Biochemist: What is the starting design, and how does it sit?

Structural biologist: It is a nanobody against a zinc-dependent peptidase from Fulvivirga. All the structures and binding outcomes here are computed predictions, not measurements.

Target: MKRYQPLSADHQNILRKYCAYYNLLSYEDKQRFQKRVQRFMYSKQFIPRVYKEVTDEMRVLISATAIQLTFGLPQIYLTHFDKILIYPDSYYSRITWKYHVGEVNPRMGMIILSWKSFVDGYADLTDSLNVGIHEMAHAIHFENRIRNEEFDFLDRRSLSELEQITARELPKIRNEEVHFFRSYAGTNEHEFFAVALEYFFEKPVEFKKSIPDLYGTLSRLLNQDPVELYRLV

Starting nanobody: QVQLVESGGGLVQPGGSLRLSCVDSRSFVSSSTANWYRQAPGKERELVAALNPFGSTKYADSVKGRFTISRDNAKNTVYLQMRDLKPEDTAVYYCNLKLAGTGPLLPWGQGTQVTVSS

Here is the predicted structure of the unmutated complex.
């Protein structure tokens, strides 16, 4: 059983400096968020690729992204994925024979991120491309289906609703009838889910207006409502 | 209901300089990507400069080398230092903040008019 400790002052400063989601939380929820980030960070092996070492900013912000997605749920720490690999930029995957900016490998228990692409999700005002949210969404999807202590943590009724909505929306994206999501959402159901979660957190008001039933289903699935969180800003 | 407040615009001759300021009373400057946009009459609003929380900047090609974006986190203020102003720079200038990592753009302010007249 892991010891529960608060984040260090330095790690708390990283959250205050960079993590807007954290800064919008009530005092009570900030404390709960810190505790979950700490536990997530201690549960993972952060492995630098090309880099000499992994920085505290990398550890804290990558962990905070995972905890943001699961914050409305019981304590979920993606325990199947014990390794987080961090590349400086895009990298060649010998598995897919392509360059990637992020990847989730459930067989090896790995989440893989380009740090440049992760940071670019903070900088760009263009389409809602956030590689951090994208890969953590894949990890959440796999964790729900893997037979471990976290198995089946997502509400089954909400998942069934999501499947029905996905079947409705994928053809519209592929036929260019819907333009709210970027075209990559049309690739398959897994990529649709990951892109939808990017937009859910990055453009919540527009999402709720454009596809309100999908917004509602994701809100129930994650037990979160970003429209309400950001309304107070 | 507090909005971003832009200031520092005005009338200036070609070749002149101005420094625009944008104040956020809710202290989000440090944890946001700060942006300056401009909109000339009859044109679409365009990005002029951006500064992310990690210190990286982007500039429109038309202003590179002439404009500098910066911020002072202690004052909750974003700046746009404009030098060597040209008539083409005439526009209403808006700042905004995109909450880092996950957030929407905060509501736009009223903007500040910059007029460069020969």

Numbering is sequential along each chain, without an antibody scheme. In CDR1, the nanobody's F28 rests on target L24 and V233. In CDR2, F54 lies against target Y18, L61, V119 and Y122. CDR3 reaches target A20, Y122 and Y230, and its K98 forms a salt bridge with target E202.

Biochemist: What does K98F do in CDR3?

Structural biologist: It ranks lower. Besides pairing with target E202, the lysine packs against target L125. With phenylalanine, the model cannot place the nanobody reliably. A ring could cover a leucine but cannot pair with a carboxylate, so the lost charge may be the cost.

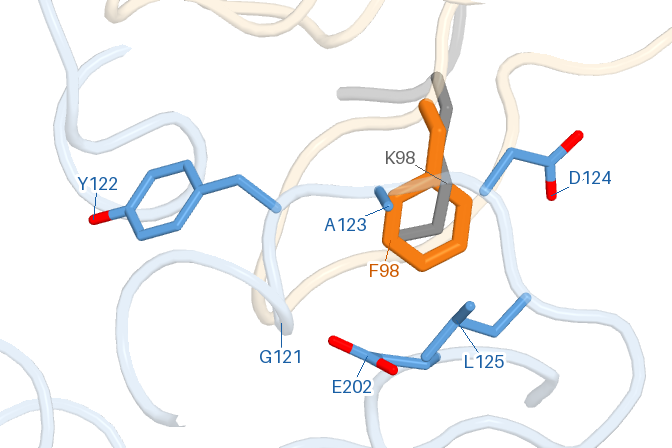
K98F near target L125 and E202, with the old side chain gray, the new one orange and target residues blue. Here and below, any dashes link polar atoms that lie close in one sampled model; some don't hold up in repeat predictions, and the text doesn't count them.

Biochemist: And G101R, in the same loop?

Structural biologist: Predicted binding is sharply reduced. The glycine only grazes target Y122, N130, I133 and E202, and arginine leaves the docking uncertain. Despite the nearby acid, there is probably no room for a long side chain.

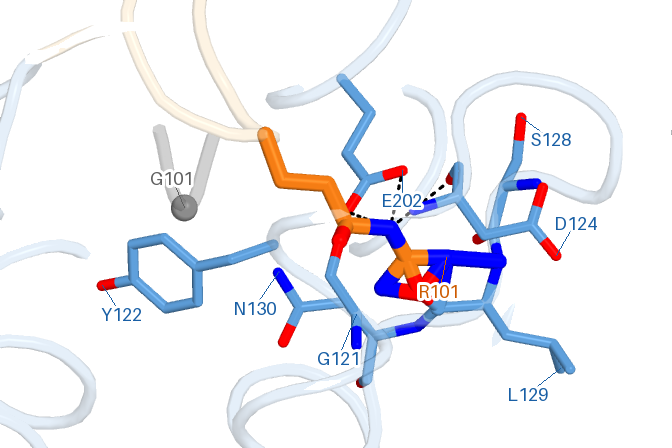
G101R among target Y122, D124, N130 and E202.

Biochemist: What about S30D in CDR1?

Structural biologist: The calculation disfavors it. The serine brushes target K17, so an acid might seem suitable, yet no dependable pose emerges. The contacts don't explain why.

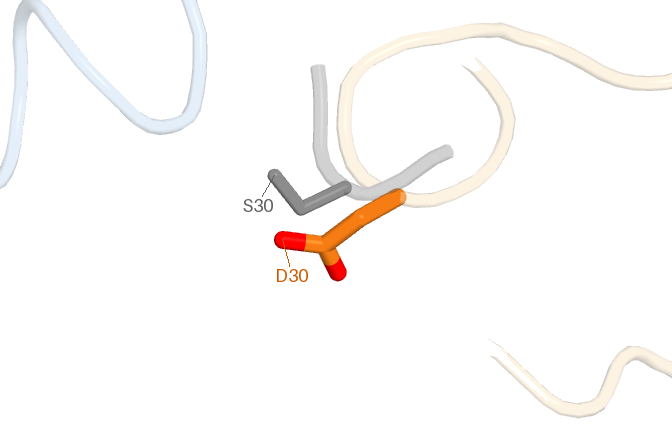
S30D, with no target residue close enough to be drawn.

Biochemist: How does F54L fare in CDR2?

Structural biologist: It is expected to hurt. Phenylalanine spans target Y18, L61, V119 and Y122, whereas leucine yields no trustworthy placement. Both are hydrophobic, so this patch probably needs the ring's breadth and flat face.

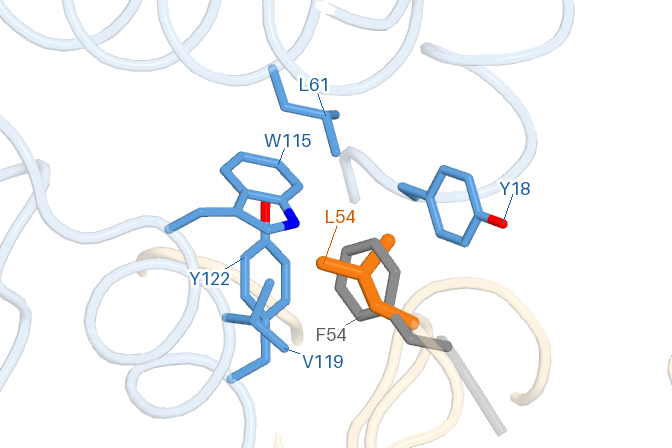
F54L beside target Y18, L61, V119 and Y122.

Biochemist: What happens with S31P in CDR1?

Structural biologist: It ranks higher and becomes the working design. Serine only skims the target's stretch from R16 to N23, while proline packs against Y18, A20 and N23. The nanobody's S30 also gains a hydrogen bond to the backbone of target K17. Proline plausibly adds nonpolar contact while steadying the loop.

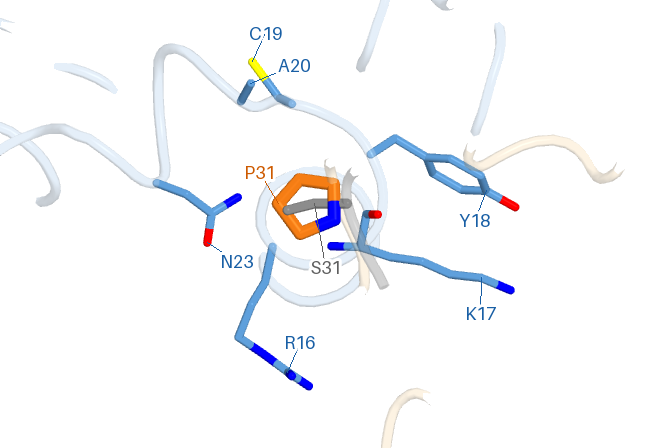
S31P facing target K17, Y18, A20 and N23.

Biochemist: This step pairs N52S in CDR2 with P104V in CDR3. What follows?

Structural biologist: Together they are predicted to stabilize the complex, and both carry forward. The nanobody's N52 touches target A123 and L125; serine keeps only L125. Its P104 has no steady contact by this stage, while valine rests on target Y230. The nanobody's G101 also gains a backbone-to-backbone hydrogen bond with target Y122. CDR3 may be seated better, but neither edit can be credited alone.

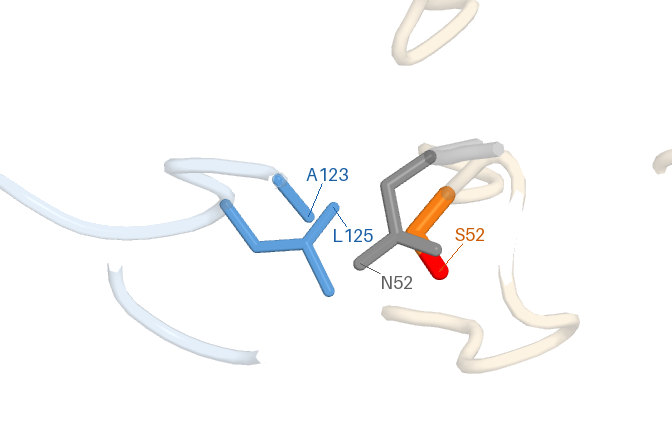
N52S beside target A123 and L125.

Biochemist: And P53S in CDR2?

Structural biologist: That one ranks below the working design. Proline packs against target Y18, but serine barely reaches Y18 or K17, and the nanobody's L99 loses its contact with target A20. A small polar group is probably a poorer partner for the tyrosine, and the loop may loosen.

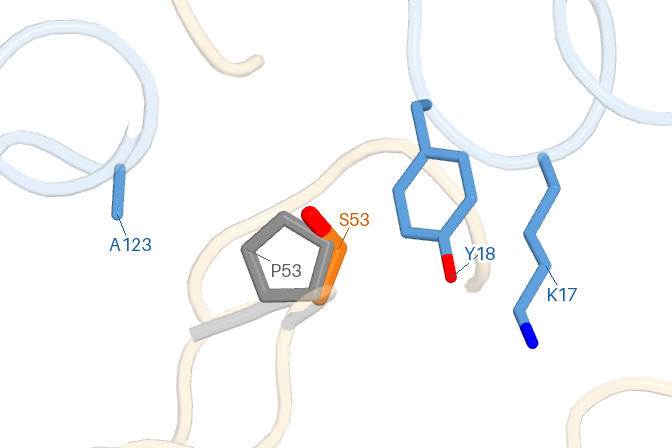
P53S near target K17, Y18 and A123.

Biochemist: What does G103T do in CDR3?

Structural biologist: It is predicted to destabilize the complex greatly. Glycine hardly meets target E202. Threonine makes a backbone hydrogen bond with it, packs against target K203 and hydrogen-bonds to target E206. Those added contacts don't account for the result; perhaps the loop needs a bend that glycine makes easily.

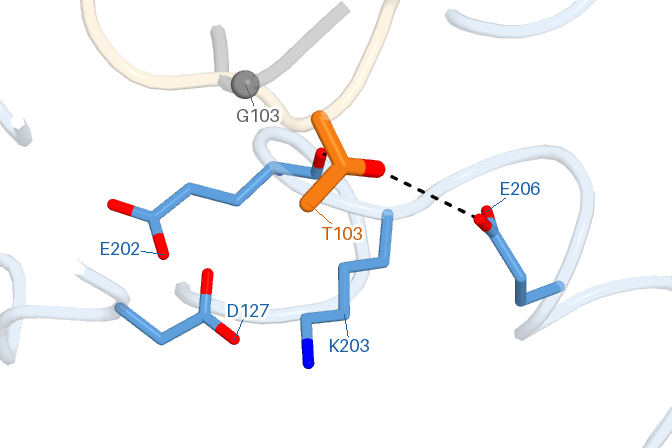
G103T near target E202, K203 and E206.

Biochemist: How about S52G in CDR2 together with T102L in CDR3?

Structural biologist: Predicted binding is essentially unchanged, so neither is kept. Glycine gives up most of the serine's contact with target L125, while the nanobody's P53 picks up target A123. Its T102 by now has a backbone hydrogen bond with target E202 and packs on Y230; leucine trades these for target A20 and Y21. Gains and losses may cancel, but the edits can't be separated.

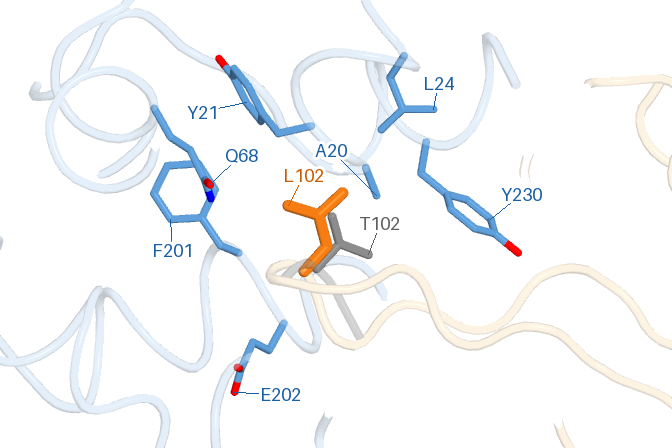
T102L among target A20, Y21, E202 and Y230.

Biochemist: And T102S by itself?

Structural biologist: It ranks about level, and threonine stays. Serine preserves both the bond to target E202 and the Y230 contact. The nanobody's L99 gains Y230, while its T33 and S52 lose target L125. Threonine's methyl group seems to contribute little.

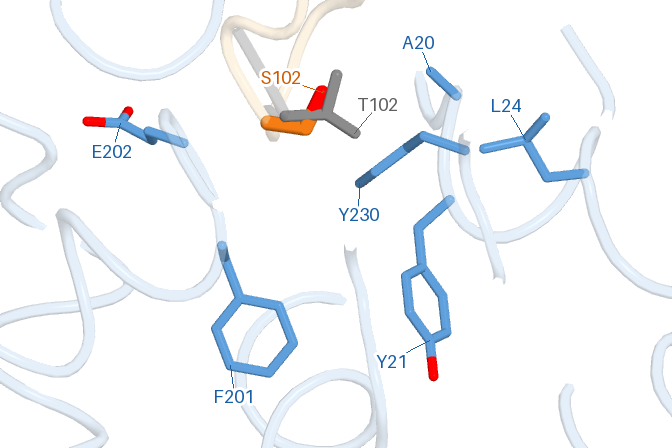
T102S near target Y21, E202 and Y230.

Biochemist: What comes of P31Y in CDR1?

Structural biologist: The calculation shows no real preference, so proline remains. Tyrosine covers the same target residues, Y18, A20 and N23, and adds a backbone hydrogen bond with K17. However, the nanobody's F28 loses target N23, and its T33 and S52 lose target L125. The site appears to accept either ring, with no net return on extra bulk.

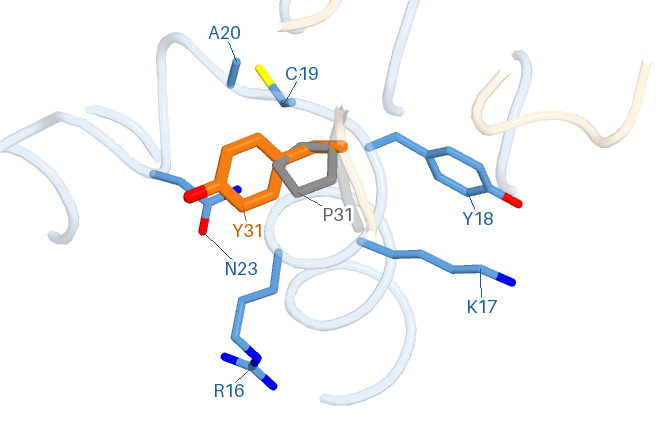
P31Y facing target K17, Y18, A20 and N23.

Biochemist: What about G101S in CDR3?

Structural biologist: It is strongly disfavored by the calculation. Glycine's backbone hydrogen-bonds to that of target Y122, and with serine the pose becomes unreliable. Since arginine also fares badly, the position probably needs glycine's tiny size or backbone freedom.

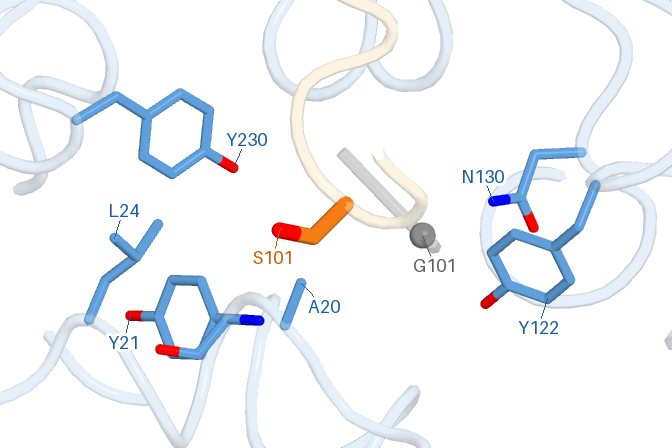
G101S among target A20, Y21, Y122 and N130.

Biochemist: And T102I, next door?

Structural biologist: Predicted binding is improved, and the edit joins the working design. Isoleucine drops threonine's backbone bond to target E202 but packs against A20, Y21 and Y230 together. The nanobody's A100 gains a backbone hydrogen bond with target A20, though its T33 and S52 lose target L125. Serine reaches only Y230 of those three, and leucine, in its paired step, only A20 and Y21. Isoleucine's shape may be what bridges this hydrophobic patch.

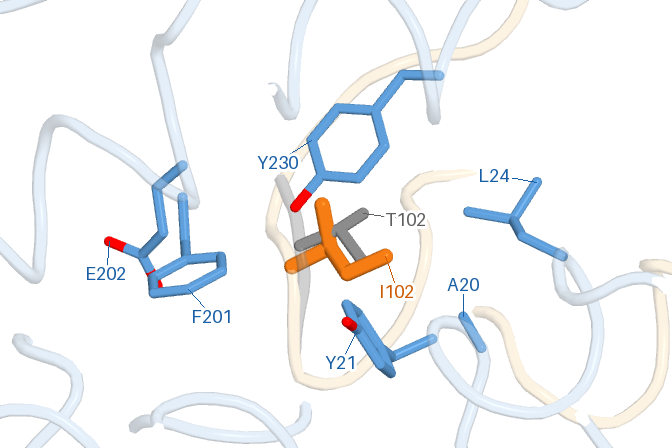
T102I among target A20, Y21, E202 and Y230.

Biochemist: What does S56R do in CDR2?

Structural biologist: It is expected to make little difference and is not kept. Serine just brushes target L125, whereas arginine forms a salt bridge with target D120. The nanobody's P53 and A100 gain target A123, but its K98 loses packing on target D124. A salt bridge that is probably exposed to water may barely repay ordering a long side chain.

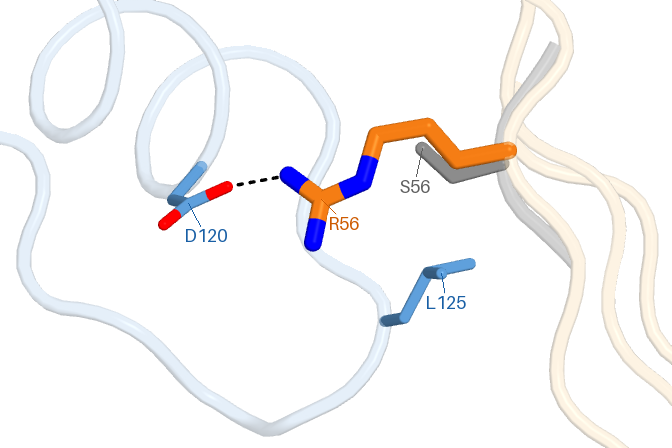
S56R near target D120 and L125.

Biochemist: Which design is best overall?

Structural biologist: The one carrying S31P, N52S, P104V and T102I. It ranks far above the start, and its interface is predicted with confidence.

Final nanobody: QVQLVESGGGLVQPGGSLRLSCVDSRSFVSPSTANWYRQAPGKERELVAALSPFGSTKYADSVKGRFTISRDNAKNTVYLQMRDLKPEDTAVYYCNLKLAGIGVLLPWGQGTQVTVSS

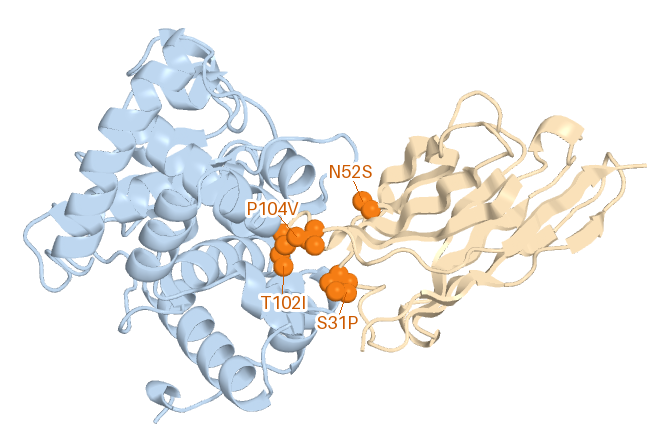
The final complex, target pale blue and nanobody pale orange, with side chains that differ from the start as orange spheres.

Biochemist: So what does this target want from a binder?

Structural biologist: The predictions favor fitted hydrophobic contacts supported by backbone hydrogen bonds. Binder position 54 suits an aromatic ring against target Y18, L61, V119 and Y122, with proline at 53 and proline or tyrosine at 31 also covering Y18. Isoleucine at 102 bridges target A20, Y21 and Y230. Valine at 104 adds to the Y230 contact, though it is only assessed alongside serine at 52. Lysine is favored at 98, where it ends up paired with target D124, and serine at 30, bonded to the backbone of target K17.

Above all, the calculations favor keeping glycine at 101 and 103. They also argue against aspartate at 30, serine at 53, leucine at 54 and phenylalanine at 98, and against assuming that an extra hydrogen bond or salt bridge makes a better design.